Interviewer: The binder covers an exposed strand and the nearby C-terminal tail of an HTH LytTR-type domain-containing protein from an unclassified Sphingomonas.

The target is: MDFWVPYRGSVIRLATDRIERIEAERDYIRIIGEGRSYLLRATLGDMESRLASQSFVRIHRSTVIDLTRIKGMRHVGAGAWVVIDADDTERPVGRNYLSGIRHRLRL

The starting 89-residue minibinder is: MLNKNLQIEYYFPGKGPDFKSKKDGITIRFIYRNKDGKIIYDRIVKVDDKDKFKEYIEAIIVAVENNDEKAVLKLFRKIDKLIEKYEKR

Co-folded model of the target and the binder:
């Protein structure tokens, strides 16, 4: 599945297997992968729905990530968790998303 | 409000720290520190079914939040027994 995203006044094809994560930024989302990012006027919920049949999971109200990149999870206190990204970056898991992520990851 | 005394990590098969194990599966690591920051519990295990640990982990998190060290240590004794069963399989 591929996405068509605006870039420098044109529209380019972005393969979903090159997307690492998507972050919400006010009225926009930022699609991030392979050292590049792309800004789209969209909601994270809409994007999550479009990627529902793929390997993406919402971990936070502001973050969708490719679950195949997740190495594991770590408890950081008071019932709060992070996911550990392939590059060892720790990304927060929102309280309302924890049970869904644990189910998807069988953790 | 983050409690730094407790560290629990899960890793997928083939991820996480290297250690010798007879088993394949998910890695779980438990670290618990006293008030002085000294590690008083440190265990790592590979398991094929992490659901057996789930209730103990949830109970430990609550006990640490309540500053109930006696309950925490009791729960880690139960985890030790469960790990021993897994390592003997």
């Amino acid at each position: 599945m591929d996405f068509w995203v605006p870039y420098r006044g044109s529209v380019i094809r972005l393969a979903t297997d090159r997307i690492e994560r998507i972050e919400a930024e006010r009225d926009y989302i930022r699609i991030i992968g392979e050292g590049r990012s792309y800004l789209l006027r969209a909601t994270l919920g809409d994007m999550e729905s479009r990627l529902a049949s793929q390997s993406f999971v919402r971990i936070h109200r502001s973050t969708v990530i490719d679950l195949t990149r997740i190495k594991g999870m770590r408890h950081v206190g008071a019932g709060a968790w992070v996911v550990i990204d392939a590059d060892d970056t720790e990304r927060p898991v929102g309280r309302n998303y924890l049970s869904g992520i644990r189910h998807r990851l069988r953790l | 409000m983050l409690n730094k005394n407790l560290q629990i990590e899960y890793y997928f098969p083939g991820k996480g720290p290297d250690f010798k194990s007879k088993k394949d599966g998910i890695t779980i690591r438990f670290i618990y520190r006293n008030k002085d920051g000294k590690i008083i519990y440190d265990r790592i295990v590979k398991v094929d079914d992490k659901d057996k640990f789930k209730e103990y982990i949830e109970a430990i998190i609550v006990a640490v939040e309540n500053n109930d060290e006696k309950a925490v240590l009791k729960l880690f004794r139960k985890i030790d027994k469960l790990i021993e069963k897994y390592e003997k399989r």

Designer: All structures and binding outcomes here are computed, not measured. Changes go into the parent sequence, the best binder so far. Residues we name above position 65 are the target's; the rest are the binder's.

Interviewer: Binder L6 grazes target H75, K50 touches R106 and hydrogen-bonds to L107, and K54 brushes R102. L6Y, K50M and K54D: good idea or bad?

Designer: Neither, really. Predicted binding holds steady, so the parent sequence stays. Y6 hydrogen-bonds to H75 and D54 forms salt bridges with R102 and R106, but M50 loses L107, perhaps cancelling those gains.

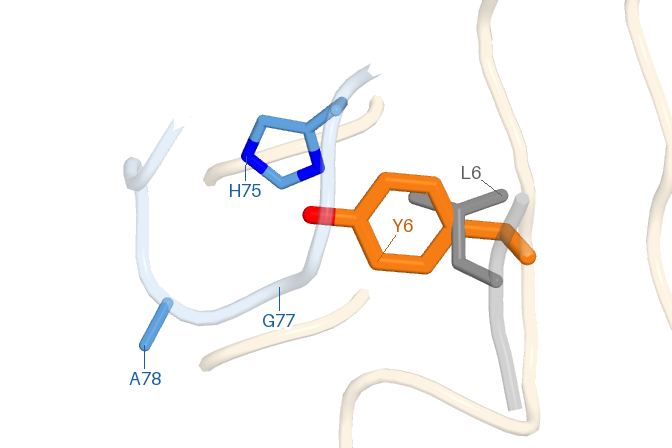
L6Y beside H75, G77 and A78, with the old side chain gray, the new orange and target residues blue. Here and below, any dashes link polar atoms that lie close in one sampled model; the discussion ignores those that don't recur across predictions.

Interviewer: L2 and L6 skim V76 and H75, while F12 nestles among I70, K71, L105 and L107. Are L2F, L6D and F12N likely to strengthen binding?

Designer: No, they probably weaken it. The design has no reliable placement. Losing the ring from that largely nonpolar patch is a plausible cause, though the other changes may contribute.

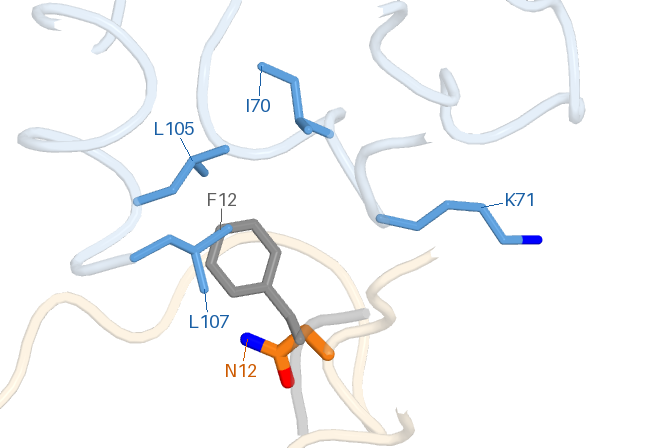
F12N with target I70, K71, L105 and L107.

Interviewer: Suppose L2A and N3Q were introduced, where L2 grazes V76 and N3 has no lasting partner. What would happen?

Designer: Probably little change at all. A2 still grazes V76 and Q3 just reaches G77, contacts seemingly too slight to matter.

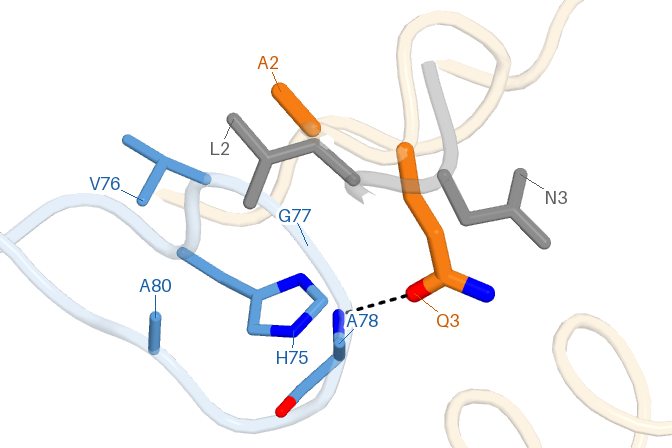
L2A and N3Q near target V76, G77 and A78.

Interviewer: E9 rests against R74, and Y11 against I84. What verdict would you give E9Q with Y11K?

Designer: Neutral; predicted binding is flat. Q9 touches R74 and I84, while K11 skims K71 and G72. Elsewhere, F19 gains a hydrogen bond to R106 and K15 leaves K71, suggesting an even trade.

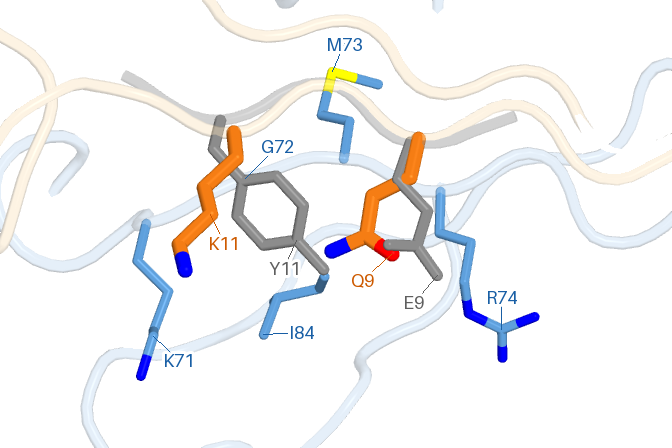
E9Q and Y11K with target K71, R74 and I84.

Interviewer: F12 occupies its patch beside I70, and E65 touches A78 and hydrogen-bonds to G79. Is F12H with E65L a good idea or a bad one?

Designer: Neither; modelled binding is about the same. H12 loses I70 but keeps L105, L107 and the backbone bond to K71, so another ring may suffice. L65 retains only A78.

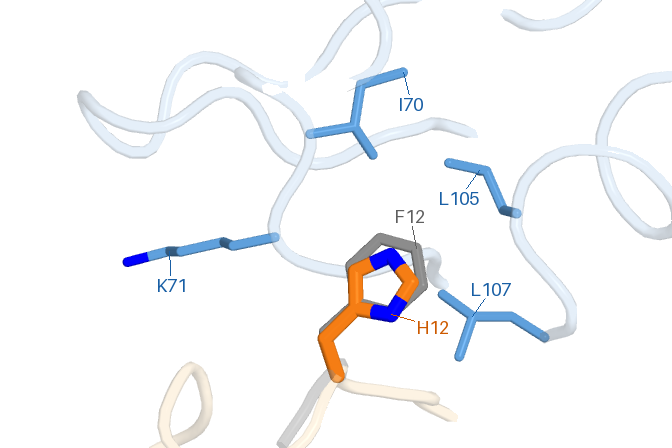
F12H with target I70, K71, L105 and L107.

Interviewer: Y10 pairs backbones with M73 and leans on W81 and L107; E58 forms a salt bridge with R102. Are Y10F and E58D likely to help?

Designer: Yes, likely, and this becomes the parent sequence. F10 keeps those contacts, while D58 has no steady partner here. Shedding a hydroxyl may suit the nonpolar site, but the contacts don't explain the gain or separate the changes.

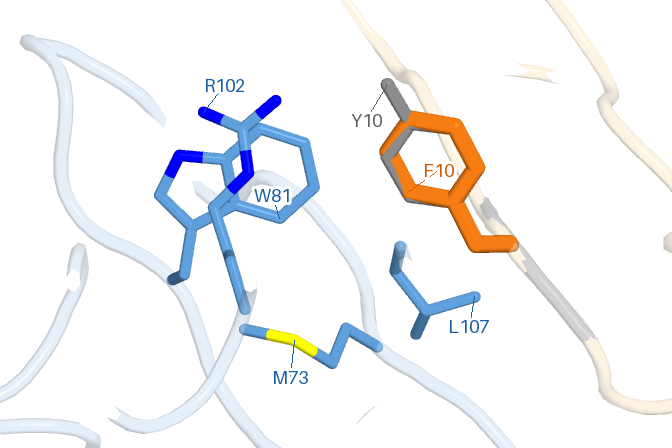
Y10F with target M73, W81 and L107.

Interviewer: Suppose Q7E, Y11L and D18E came next. Of these, only Y11 has steady contacts, with K71 and I84.

Designer: Binding would likely improve, and all three carry forward. E7 brushes R74 and H75, L11 touches its neighbours lightly, and E18 reaches T68. L6 also gains a backbone hydrogen bond to H75, so the strand may sit better.

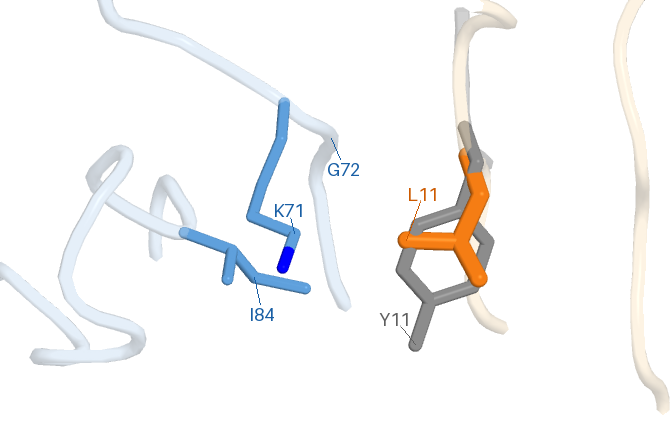
Y11L with target K71, G72 and I84.

Interviewer: I26 now only grazes L107, while K54 lies against it. Your verdict on I26L with K54L?

Designer: Very favourable; predicted binding goes up sharply, giving a new parent sequence. Both leucines press against L107, plausibly enclosing it in a better hydrophobic seat. N3 also gains a backbone bond with A78.

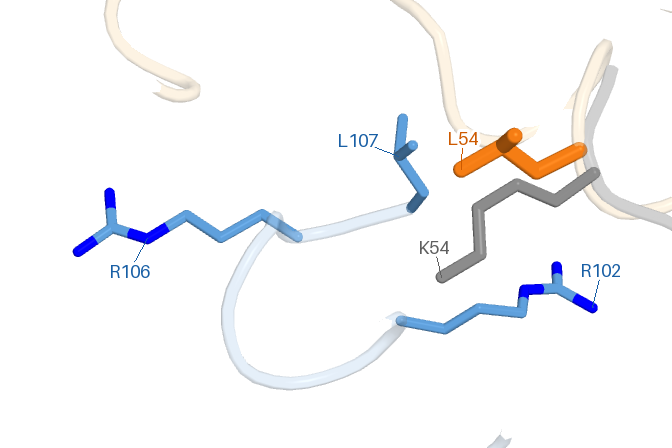
K54L with target R102, R106 and L107.

Interviewer: L6 and I8 both make backbone hydrogen bonds with H75. L6Y plus I8E: good idea or bad?

Designer: Bad idea; predicted binding drops steeply, leaving no dependable bound structure. L6Y is tolerated in an earlier combination, so suspicion falls on placing a charge at position 8.

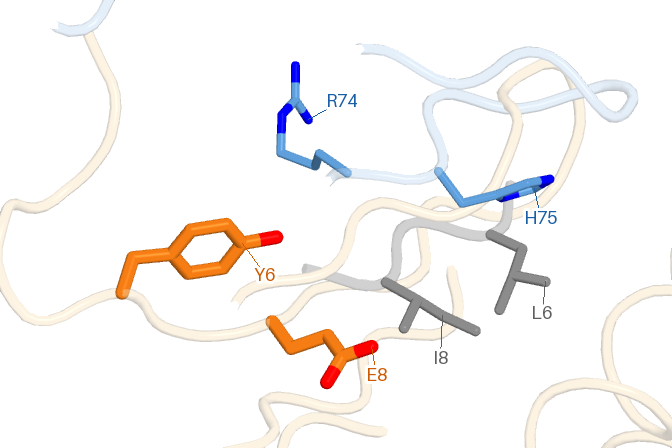
I8E and L6Y laid onto the parent's pose, beside target R74 and H75.

Interviewer: F10 sits against W81 and L107, and L11 skims K71, G72 and I84. Are F10Q and L11F likely to strengthen binding?

Designer: No, they probably weaken it greatly. The binder cannot be placed with confidence. Polar glutamine presumably suits that nonpolar site poorly, although L11F may share the blame.

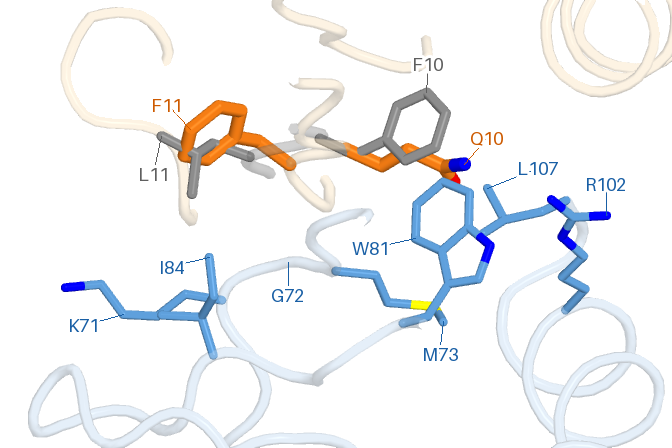
F10Q and L11F with target M73, W81, I84 and L107.

Interviewer: Suppose F10L and L54Y were introduced, replacing two residues that touch L107.

Designer: Binding would probably weaken a lot. The binder shifts: L10 meets M73 and W81, Y54 turns to R102, and the N3 and L6 hydrogen bonds disappear. Both changed positions leave L107, which may undo its seat.

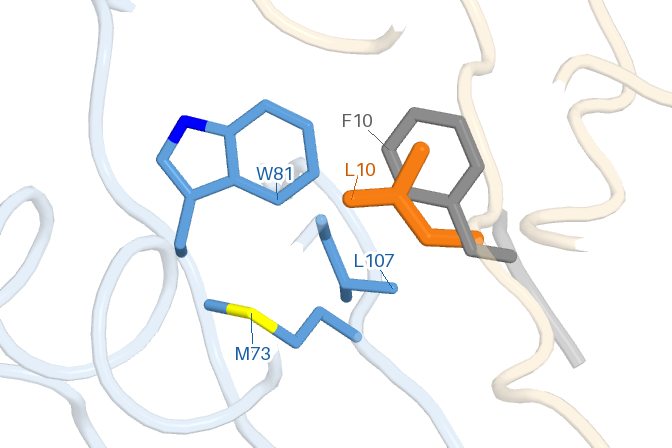
F10L with target M73, W81 and L107.

Interviewer: L11 lightly touches K71, G72 and I84, and in this parent sequence D58 forms a salt bridge with R102. Your verdict on L11F with D58E?

Designer: Unfavourable; computed binding goes down. E58 keeps that bridge and F11 settles against I84, but E9 loses I84, E7 its salt bridge with R74, and N3 its bond to A78. The bulkier ring may disturb the strand.

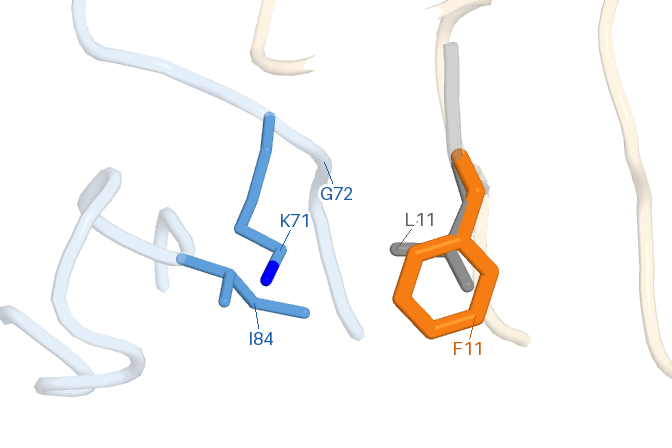
L11F with target K71, G72 and I84.

Interviewer: P17 has no regular partner, I61 touches H75 and W81, and E65 brushes A78 and G79. P17K, I61V and E65M: good idea or bad?

Designer: Neither, really. Expected binding holds steady, and the parent sequence stays. K17 remains free, V61 keeps only H75, and M65 rests on A78. Small losses and gains may balance.

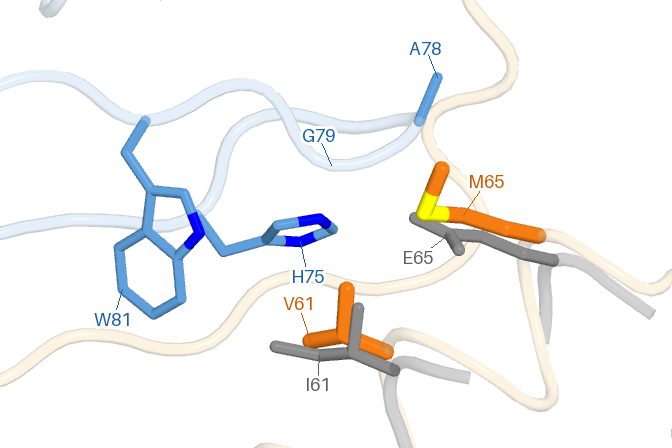
I61V and E65M with target H75, A78, G79 and W81.

Interviewer: N3 pairs backbones with A78, and I8 with H75. Are N3K and I8W likely to improve binding?

Designer: No, they probably weaken it severely, and no trustworthy arrangement emerges. Tryptophan may crowd the paired strands, though N3K's effect cannot be separated.

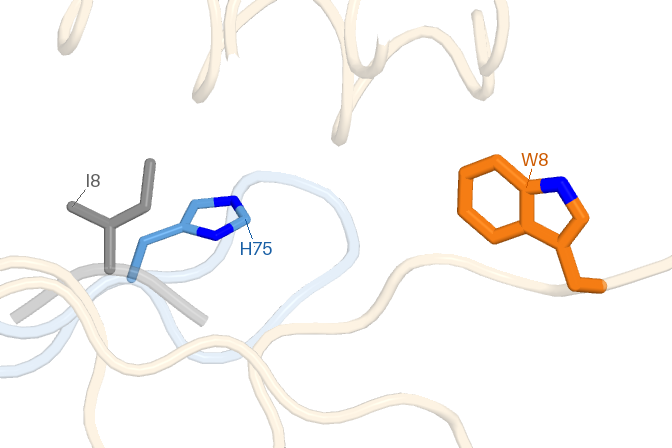
I8W laid onto the parent's pose, beside target H75.

Interviewer: Suppose K4E and L54F were made, where K4 grazes V76 and L54 contacts L107.

Designer: Binding would probably fall a long way. E4 and F54 keep the same partners, so their contacts don't explain it. The N3–A78 and E7–R74 links vanish, perhaps because the larger ring or reversed charge unsettles the strand.

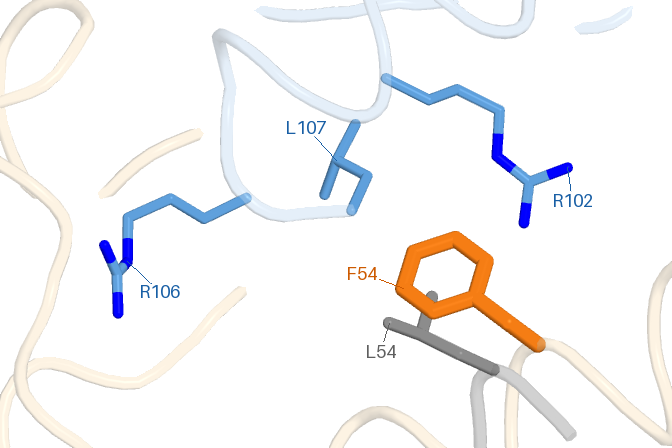
L54F with target R102, R106 and L107.

Interviewer: L6 holds H75, F10 touches W81 and L107, and L54 also meets L107. Your verdict on L6T, F10V and L54S?

Designer: Strongly unfavourable; predicted binding plunges. T6 switches to R74, V10 loses W81, and S54 hydrogen-bonds to L107's backbone, while L26 loses L107. The smaller side chains probably leave the hydrophobic site underfilled.

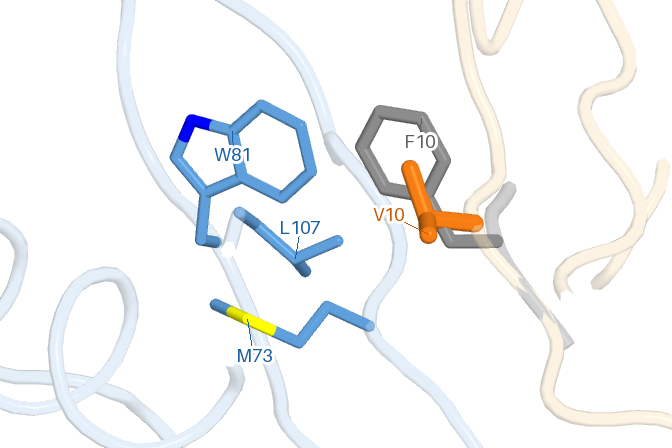
F10V with target M73, W81 and L107.

Interviewer: Which design comes out best overall?

Designer: The one carrying Q7E, Y10F, Y11L, D18E, I26L, K54L and E58D, predicted to bind far better than the start, with a confidently modelled interface.

Its sequence is: MLNKNLEIEFLFPGKGPEFKSKKDGLTIRFIYRNKDGKIIYDRIVKVDDKDKFLEYIDAIIVAVENNDEKAVLKLFRKIDKLIEKYEKR

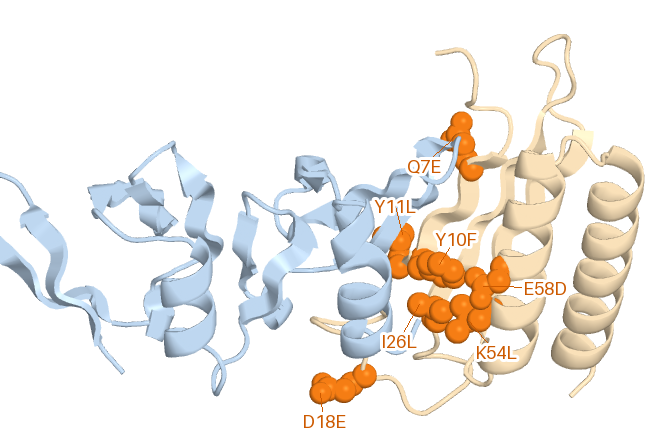
The final complex, with the target pale blue, the binder pale orange and side chains that differ from the start as orange spheres.

Interviewer: So what does this target want from a binder?

Designer: The predictions favor backbone pairing along its exposed strand: binder I8, F10 and F12 with target H75, M73 and K71, extended by N3 with A78. They also favor a hydrophobic seat for target L107, built from phenylalanine at 10, a ring at 12, and leucines at 26 and 54. Around that, acidic E7 and D58 meet target R74 and R102, and I61 covers H75 and W81.

Because the changes come in groups, preferences at single positions are inferences. With that caution, the predictions favor keeping isoleucine at 8 and leucine at 11, and avoiding charge or great bulk at 8, side chains without a ring at 10 or 12, and aromatic residues or serine at 54.